# Mutating a nanobody against an Acidianus DUF3211 domain-containing protein

The target was a DUF3211 domain-containing protein from Acidianus, possibly a single domain of it: MLIVDEIPIKLYGNEIKIFADPEFLLPNLLGGEMVKVDGKEFTAQIPMRGGGAMIAFGSIMVSSNSVTYFIDIAGYGKGKGGKIKLTLNSSIIRIEIDMKLPIEILNAGVIKGKVKDFKTKIEELLRQERIRRKL

The starting nanobody, numbered sequentially rather than by an antibody scheme: QVQLVESGGGLVQAGGSLRLSCAASRSIFRTYDMGWYRQAPGKQRELVADISRVGVLLYADSVKGRFTIARDNAKNTAYLQMNSLKPEDTAVYYCNAERYHPPPITLWGQGTQVTVSS

Modelled complex:
């Protein structure tokens, strides 16, 4: 599935550091828990419909104004690769989600709902995070 | 028991260069953001440069183009290359390591003096 959305928001130039942190992004966008980080690699538990959790793992690539999370799901098959890309400028966060998951696990409606929730809370989350990170 | 130890400070003439090093006593660099802060007499400690564990760079406006932060995760060492030094760069420079989630942990070195004479 491919989901693209944009969030009009004022950014101050340091937010790429926040979004490049899986311990920030995965909980707040996907409901990720038990997030572990090792360099550019991560693992997390992502809640599923009907209970339980998927084990997600992957890596991060950062450019001058974007961050890409390459995500695989353990036990789902092989690394087909899903990705989440955030592109930042002074007035917009662009979110691109391209994931190939079975509908019974995670479908476009669920992901669109998670993005909508993220959009409603991200401005306050960033304000708090800039304070915590002294940005 | 992770310790951060700075080295490379000293006295230098204006326009000169210094390279600061910060060594960690344990392998932490893959999970921590590394940074340099400075504190001049009578002033608050301020961020100089930060490099995240994924390579995101941040610099104070006052040092952009003159200072370069780098990290070598294999050697558990962060560096601050300081070029075109000015008297206003005179301060104690502190190495910093941050992990924000969970649990959040902040580590500081003891500081190294940099003095820039005119």
């Amino acid at each position: 599935m491919l989901i693209v959305d944009e969030i009009p928001i004022k950014l101050y130039g340091n937010e790429i550091k926040i979004f490049a942190d899986p311990e920030f992004l995965l909980p707040n966008l996907l409901g990720g828990e038990m997030v572990k980080v090792d360099g550019k690699e991560f693992t997390a538990q992502i809640p599923m419909r009907g209970g339980g959790a998927m084990i997600a793992f992957g890596s991060i690539m950062v450019s001058s104004n974007s961050v890409t999370y390459f995500i695989d799901i353990a036990g789902y098959g092989k690394g087909k690769g899903g990705k989440i890309k955030l592109t930042l400028n002074s007035s917009i966060i662009r979110i691109e989600i391209d994931m190939k998951l079975p509908i019974e696990i995670l479908n476009a409606g669920v992901i669109k709902g998670k993005v909508k929730d993220f959009k409603t809370k991200i401005e306050e989350l960033l304000r708090q995070e800039r304070i915590r990170r002294k940005l | 028991q992770v310790q951060l130890v700075e080295s490379g400070g000293g006295l230098v003439q204006a326009g000169g260069s210094l390279r600061l090093s910060c060594a960690a006593s344990r392998s932490i660099f893959r999970t921590y953001d590394m940074g340099w802060y400075r504190q001049a007499p009578g002033k608050q400690r301020e961020l100089v440069a930060d490099i995240s564990r994924v390579g995101v760079l941040l610099y104070a406006d006052s040092v952009k183009g003159r200072f370069t932060i780098a990290r070598d995760n294999a050697k558990n060492t962060a560096y601050l290359q300081m070029n075109s030094l000015k008297p206003e760069d005179t301060a104690v420079y502190y190495c910093n390591a941050e992990r924000y989630h969970p649990p959040p942990i902040t580590l500081w070195g003891q500081g190294t003096q940099v003095t820039v004479s005119s």

All structures and effects on binding described here came from computation, not experiment.

## Asp50 to Glu

Asp50, in the nanobody's CDR2, formed a salt bridge with target Lys17. With Glu in its place, the mutant was predicted to bind worse than the starting design. No reliable complex emerged, but since the charge was unchanged, the extra methylene probably misplaced the carboxylate.

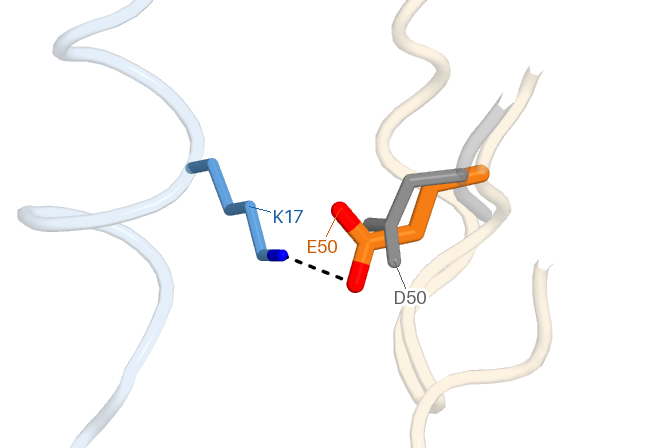
Asp50 to Glu, with the old side chain in gray, the new one in orange and target Lys17 in blue. Only one of the repeated predictions is pictured each time, with dashes for its possible hydrogen bonds; the text goes by what most predictions agree on, which may be fewer bonds.

## Tyr100 to Leu, His101 to Tyr and Thr106 to Gln

In CDR3, Tyr100 lay against target Lys17 and Arg133, hydrogen-bonding to Lys17 and the Arg132 backbone. His101 touched target Glu23 and hydrogen-bonded to Arg132, while Thr106 had no regular partner. Changing them to Leu, Tyr and Gln was predicted to be very harmful. The binding mode became uncertain. Losing the ring at position 100 may have contributed, though the mutations could not be separated.

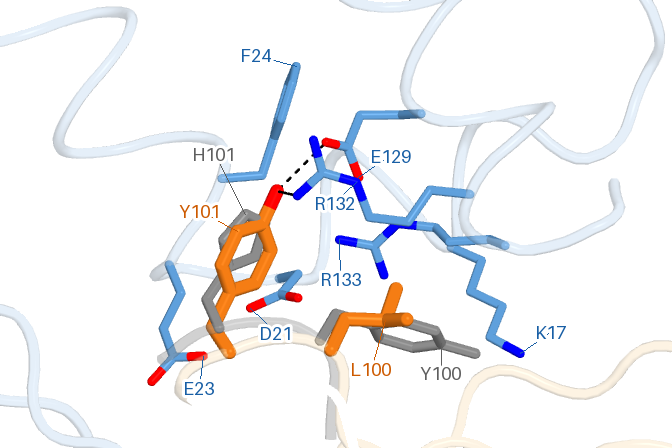
Tyr100 to Leu and His101 to Tyr, near target Lys17, Glu23, Glu129, Arg132 and Arg133.

## Val56 to Trp and Tyr100 to Phe

Val56 in CDR2, which rested against target Lys17 and Val62, became Trp, and Phe removed the hydroxyl that Tyr100 offered to Lys17. The modelled interface deteriorated sharply. There was no dependable structure to inspect, but an indole might have crowded the lysine just as it lost a polar partner.

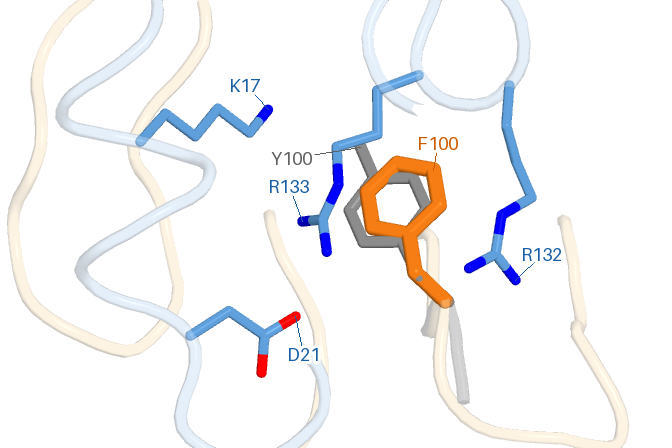
Tyr100 to Phe, overlaid on the earlier design's pose, with target Lys17, Asp21, Arg132 and Arg133.

## Arg30 to Gln and Tyr100 to Gln

Arg30 in CDR1 made a salt bridge to target Asp38 and a main-chain hydrogen bond to Gly39. Both it and Tyr100, the ring against target Lys17 and Arg133, became Gln. This mutant was predicted to bind far worse and could not be placed with confidence. The missing charge, the missing ring or both could have been responsible.

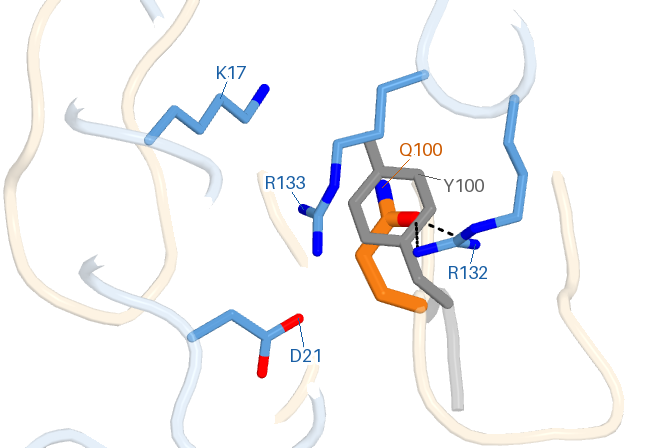
Tyr100 to Gln beside target Lys17, Asp21, Arg132 and Arg133.

## Arg53 to Tyr and Val56 to Ile

Arg53 in CDR2 paired with target Asp21 and Glu23 and leaned on Val37. It became Tyr, while Val56, next to target Lys17 and Val62, grew to Ile. The pair was predicted to do great harm, and the model settled on no clear arrangement. Removing a positive charge from an acidic patch was a plausible cause, although Ile56 may have shared the blame.

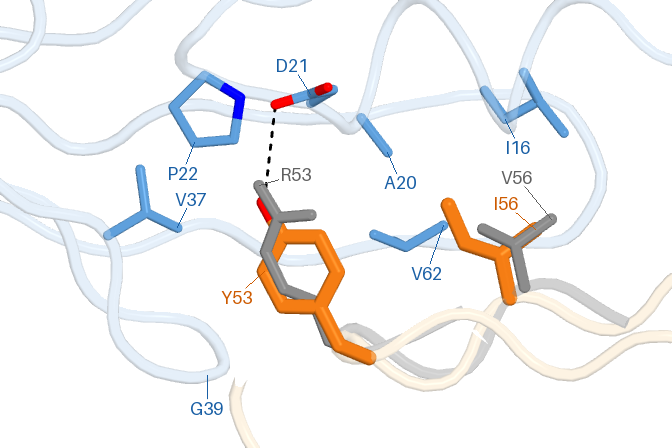
Arg53 to Tyr and Val56 to Ile, with target residues including Ile16, Asp21, Val37 and Val62.

## Tyr100 to Trp

Here only Tyr100 changed, putting Trp at the site bordered by target Lys17, Arg132 and Arg133. The modelled interface deteriorated. The new contacts could not be trusted, but the result suggested that ring size and shape mattered as well as aromatic character.

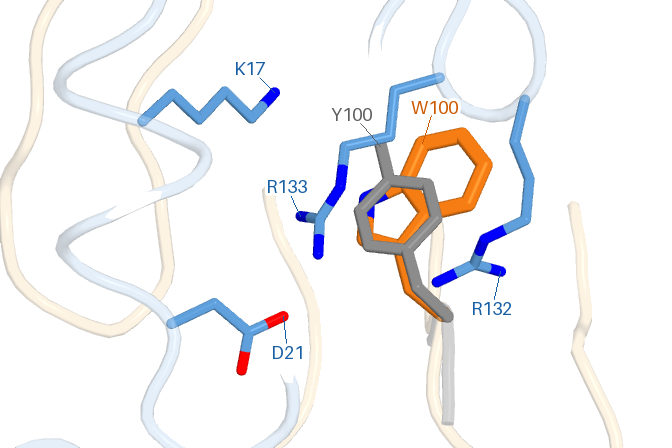
Tyr100 to Trp among target Lys17, Asp21, Arg132 and Arg133.

## Arg53 to Lys

Lys replaced Arg53, the partner of target Asp21, Glu23 and Val37. The mutant was predicted to bind better and displaced the starting design as the running best. Lys53 kept the same salt bridges and the Val37 contact, while binder Tyr100 ceased to lie against target Lys17. Retaining the charge probably made the swap tolerable, but the contacts did not explain the gain.

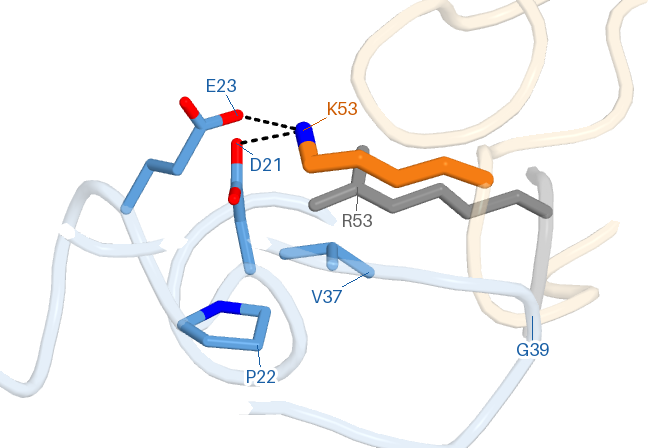
Arg53 to Lys, with target Asp21, Pro22, Glu23, Val37 and Gly39.

## Tyr100 to Thr

In the Lys53 design, Tyr100 rested on target Arg132 and Arg133. Shrinking it to Thr was predicted to be harmful. Thr100 hydrogen-bonded to target Asp21 but left both arginines, and binder Lys53 lost its salt bridge to target Glu23. The new polar contact apparently could not make up for a broad ring against the arginines.

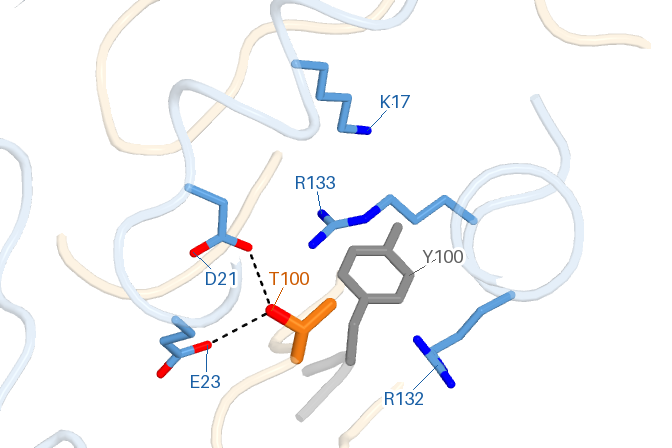
Tyr100 to Thr near target Lys17, Asp21, Glu23, Arg132 and Arg133.

## Val54 to Trp and Leu58 to Glu

In CDR2, Trp replaced Val54, which touched target Ala20, and Glu replaced Leu58, which lay against target Asn14 and Lys17. Predicted binding was much worse, with no convincing placement of the nanobody. Trp may have been too bulky, or Glu may have spoiled a useful nonpolar contact despite the nearby lysine.

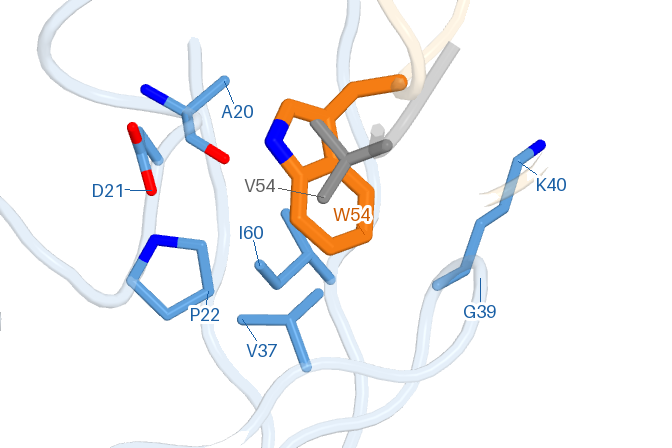
Val54 to Trp, with target residues including Ala20, Val37, Lys40 and Ile60.

## Tyr100 to Phe

Tyr100, still against target Arg132 and Arg133, became Phe with no accompanying mutation. The change was predicted to be harmless but no real help, so the running best kept Tyr. Phe100 contacted both arginines, implying that the ring did the work in this background. It also cast suspicion on Trp56 in the earlier double mutant, although that design had Arg53.

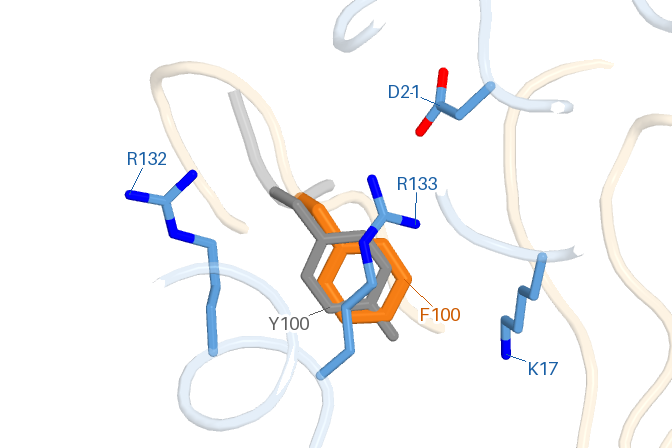
Tyr100 to Phe alongside target Lys17, Asp21, Arg132 and Arg133.

## Asp50 to Val

Val took the place of Asp50, removing a carboxylate paired with target Lys17. The mutant was predicted to bind worse. Val50 still touched the lysine, but a nonpolar contact seemed a poor substitute for a salt bridge. Together with the Glu mutant, this argued that both charge and length mattered here.

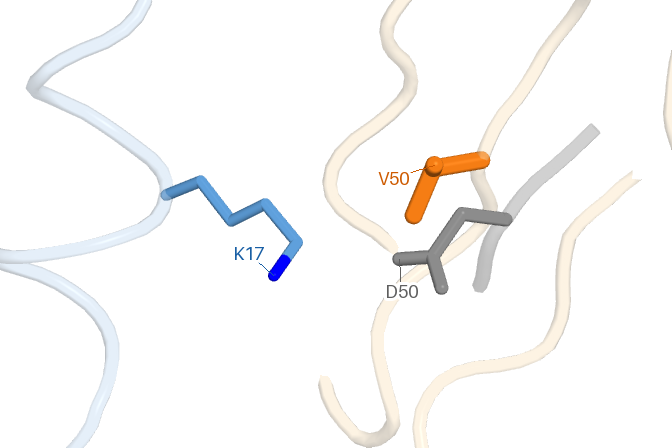
Asp50 to Val next to target Lys17.

## Asp33 to Asn

Asp33 in CDR1, the other acid paired with target Lys17, became Asn. The modelled interface deteriorated severely, leaving no well-defined complex. Because Asn has nearly the shape of Asp, the loss of negative charge beside the lysine was the likeliest cause.

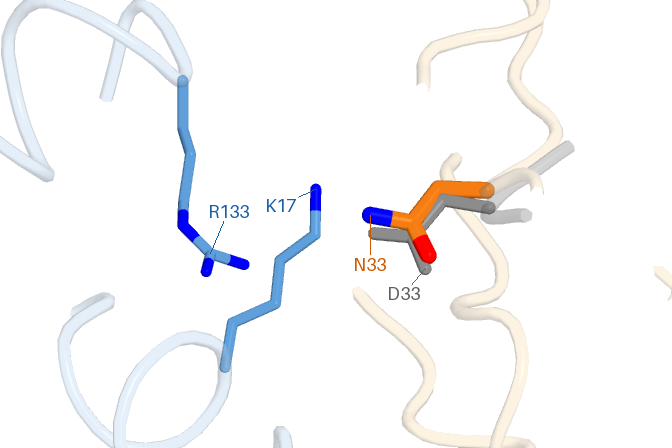
Asp33 to Asn, with target Lys17 and Arg133.

## Asp33 to Glu and Leu58 to Phe

Glu lengthened Asp33, the salt-bridge partner of target Lys17, while Phe enlarged Leu58 beside target Asn14 and Lys17. Together they were predicted to be very harmful. The nanobody's position was left in doubt; added bulk around the same lysine may have disturbed the fit, but neither mutation was tested alone.

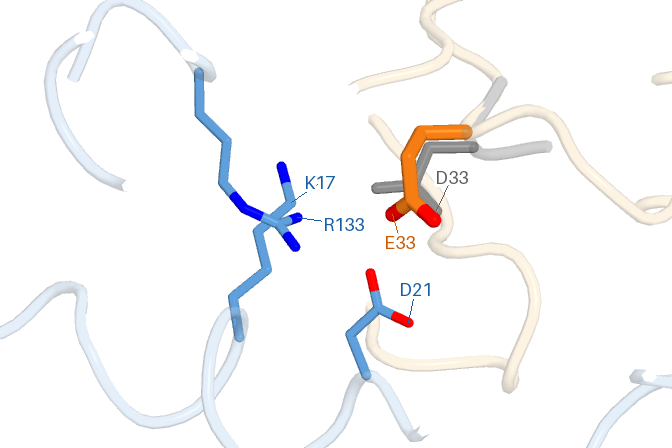
Asp33 to Glu near target Lys17, Asp21 and Arg133.

## Glu98 to Asp and His101 to Tyr

In the running best, Glu98 of CDR3 only grazed target Lys134, and His101 touched target Glu23 and hydrogen-bonded to Arg133. With Asp and Tyr at these positions, the modelled interface improved, and both were carried forward.

Asp98 formed a salt bridge with Lys134. Tyr101 lay against target Glu23 and Arg132 and hydrogen-bonded to Glu129, which its longer side chain may have brought within reach. Either mutation could have supplied the gain, but Tyr101 now looked a less likely culprit in the earlier CDR3 triple mutant.

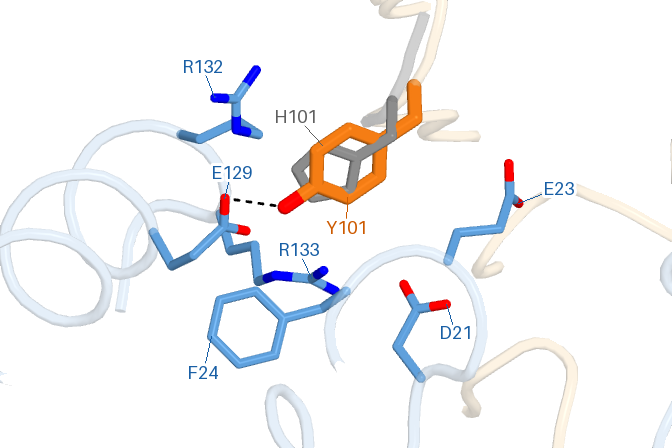
His101 to Tyr, with target residues including Glu23, Phe24, Glu129 and Arg132.

## Asn96 to Ala, Asp98 to Phe and Tyr101 to Leu

Asn96, which brushed target Lys134, became Ala, and Asp98, paired with that lysine, became Phe. Leu replaced Tyr101 at target Glu23, Glu129 and Arg132. The resulting nanobody was predicted to bind worse. Neither Ala96 nor Phe98 held a lasting contact, and Leu101 kept only Glu23. The lost salt bridge and the lost tyrosine contacts were both plausible costs.

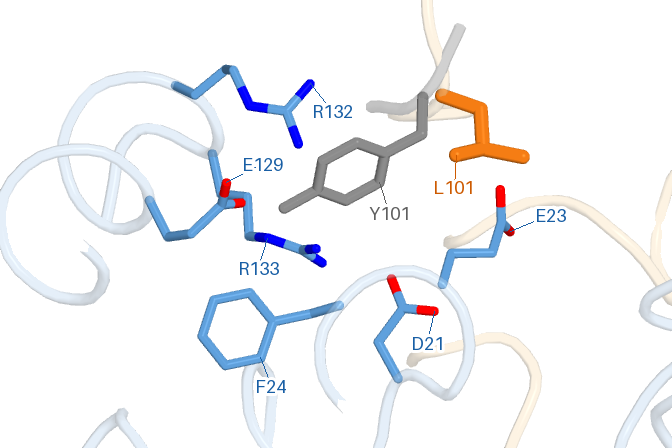
Tyr101 to Leu, with target residues including Glu23, Phe24, Glu129 and Arg132.

## Lys53 to Arg, Pro103 to Arg and Pro104 to Ile

Lys53, engaged with target Asp21, Glu23 and Val37, reverted to Arg. In CDR3, Pro103 and Pro104, neither in regular contact with the target, became Arg and Ile. The combination was predicted to be helpful and became the running best.

Arg53 kept the same partners, Arg103 found no steady one, and Ile104 settled against target Arg132. Binder Tyr100 traded its packing against Arg132 for target Lys17, while binder Val54 reached target Ile60 and binder Tyr101 reached target Asp21. Since Lys had earlier outperformed Arg, replacing the prolines may have let CDR3 seat better, though that effect was not isolated.

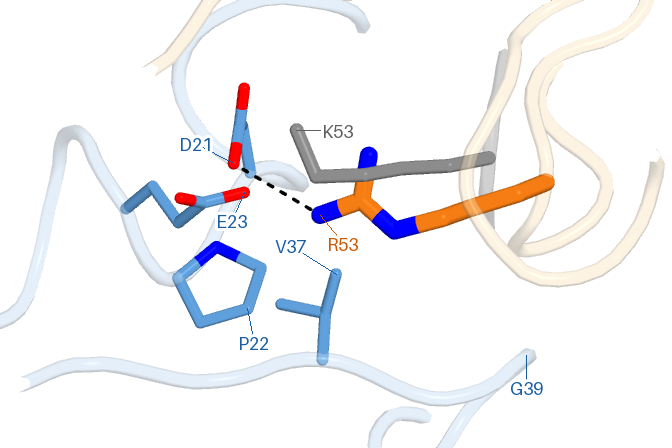
Lys53 to Arg beside target Asp21, Pro22, Glu23, Val37 and Gly39.

## Ile105 to Thr

Ile105 in CDR3 had no persistent contact with the target. When it became Thr, the modelled interface improved, and the mutation was kept. Thr105 did not engage the target either. Binder Tyr101 left target Asp21, and binder Asp33 lost its packing against target Lys17 while keeping the salt bridge. These contacts did not account for the gain; an indirect effect on the loop was possible.

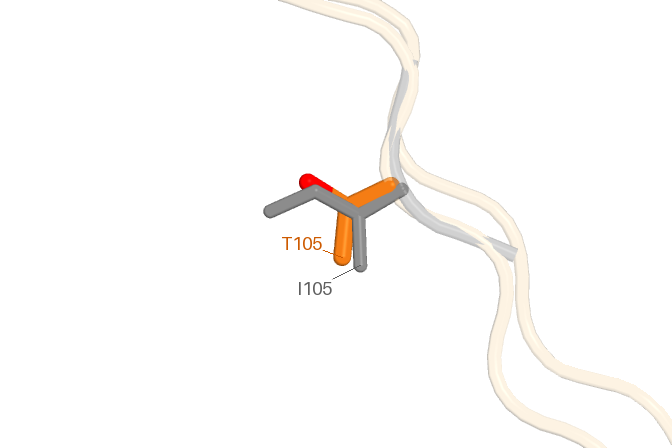
Ile105 to Thr, with no target residue near enough to be drawn.

## Asp33 to Glu, Tyr100 to Phe and Tyr101 to Phe

Asp33, paired with target Lys17, became Glu. Phe replaced both Tyr100, again hydrogen-bonded to Lys17, and Tyr101, hydrogen-bonded to target Glu129 and Arg132. This mutant was predicted to bind worse.

Glu33 bridged target Lys17 and Arg133, and binder Val54 gained target Val62. Phe100 kept Arg133 and the backbone hydrogen bond to Arg132 but lost Lys17. Phe101 touched target Asp21, Glu23, Phe24 and Arg132 without hydrogen bonds. The missing hydroxyls may have outweighed the added contacts, although the longer acid could also have been a liability.

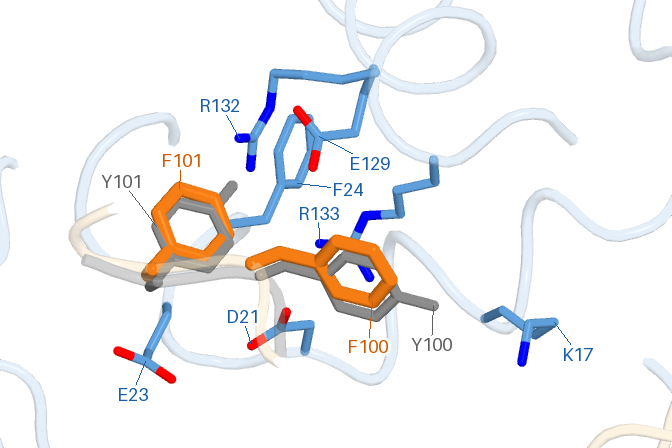
Tyr100 to Phe and Tyr101 to Phe, near target Lys17, Glu23, Phe24, Glu129, Arg132 and Arg133.

## The overall best design

The best design came from the Ile105 to Thr step and also carried Glu98 to Asp, His101 to Tyr, Pro103 to Arg and Pro104 to Ile. With Arg53 restored, every net change lay in CDR3. It was predicted to bind far better than the starting nanobody, with a confidently modelled interface.

Its sequence: QVQLVESGGGLVQAGGSLRLSCAASRSIFRTYDMGWYRQAPGKQRELVADISRVGVLLYADSVKGRFTIARDNAKNTAYLQMNSLKPEDTAVYYCNADRYYPRITTLWGQGTQVTVSS

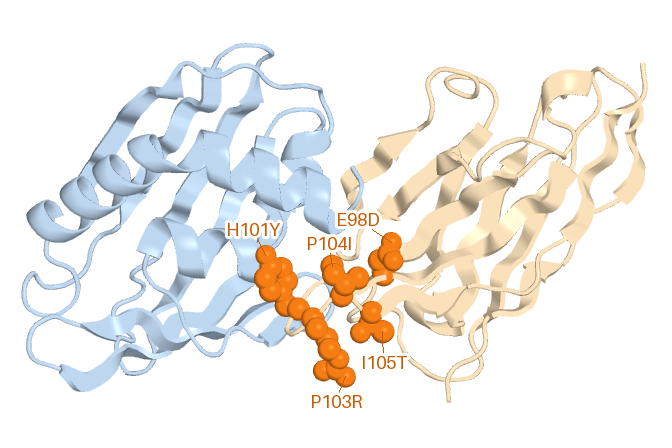
The whole final complex, with the target in pale blue, the nanobody in pale orange and side chains that differ from the start as orange spheres.

## What this target wanted from a binder

The predictions favored short acids at binder positions 33 and 50, both paired with target Lys17. Every mutant that neutralized or lengthened either was predicted to bind worse. They also favored positive side chains opposite the target's acids: Arg30 at Asp38, and Arg or Lys at position 53 by Asp21 and Glu23, although these charges were removed only alongside other mutations.

In CDR3, the models preferred a six-membered aromatic ring at position 100, against target Arg133, over Trp or Thr. Phe sufficed in one background, but Tyr could also hydrogen-bond to target Lys17. Tyr101 combined packing against target Glu23, Phe24 and Arg132 with hydrogen bonds to Glu129 and Arg132, and Ile104 added nonpolar contact with Arg132. Thr105 was predicted to help without a direct contact. Asp98 and Arg103 arrived with other mutations and were not among the final contacts, so their value remained uncertain.

In CDR2, the predictions favored keeping modest aliphatic residues: Val54 against target Lys40 and Ile60, Val56 against Lys17 and Val62, and Leu58 against Asn14. Larger or charged replacements there appeared only in double mutants, but all were predicted to bind far worse, making them choices to avoid.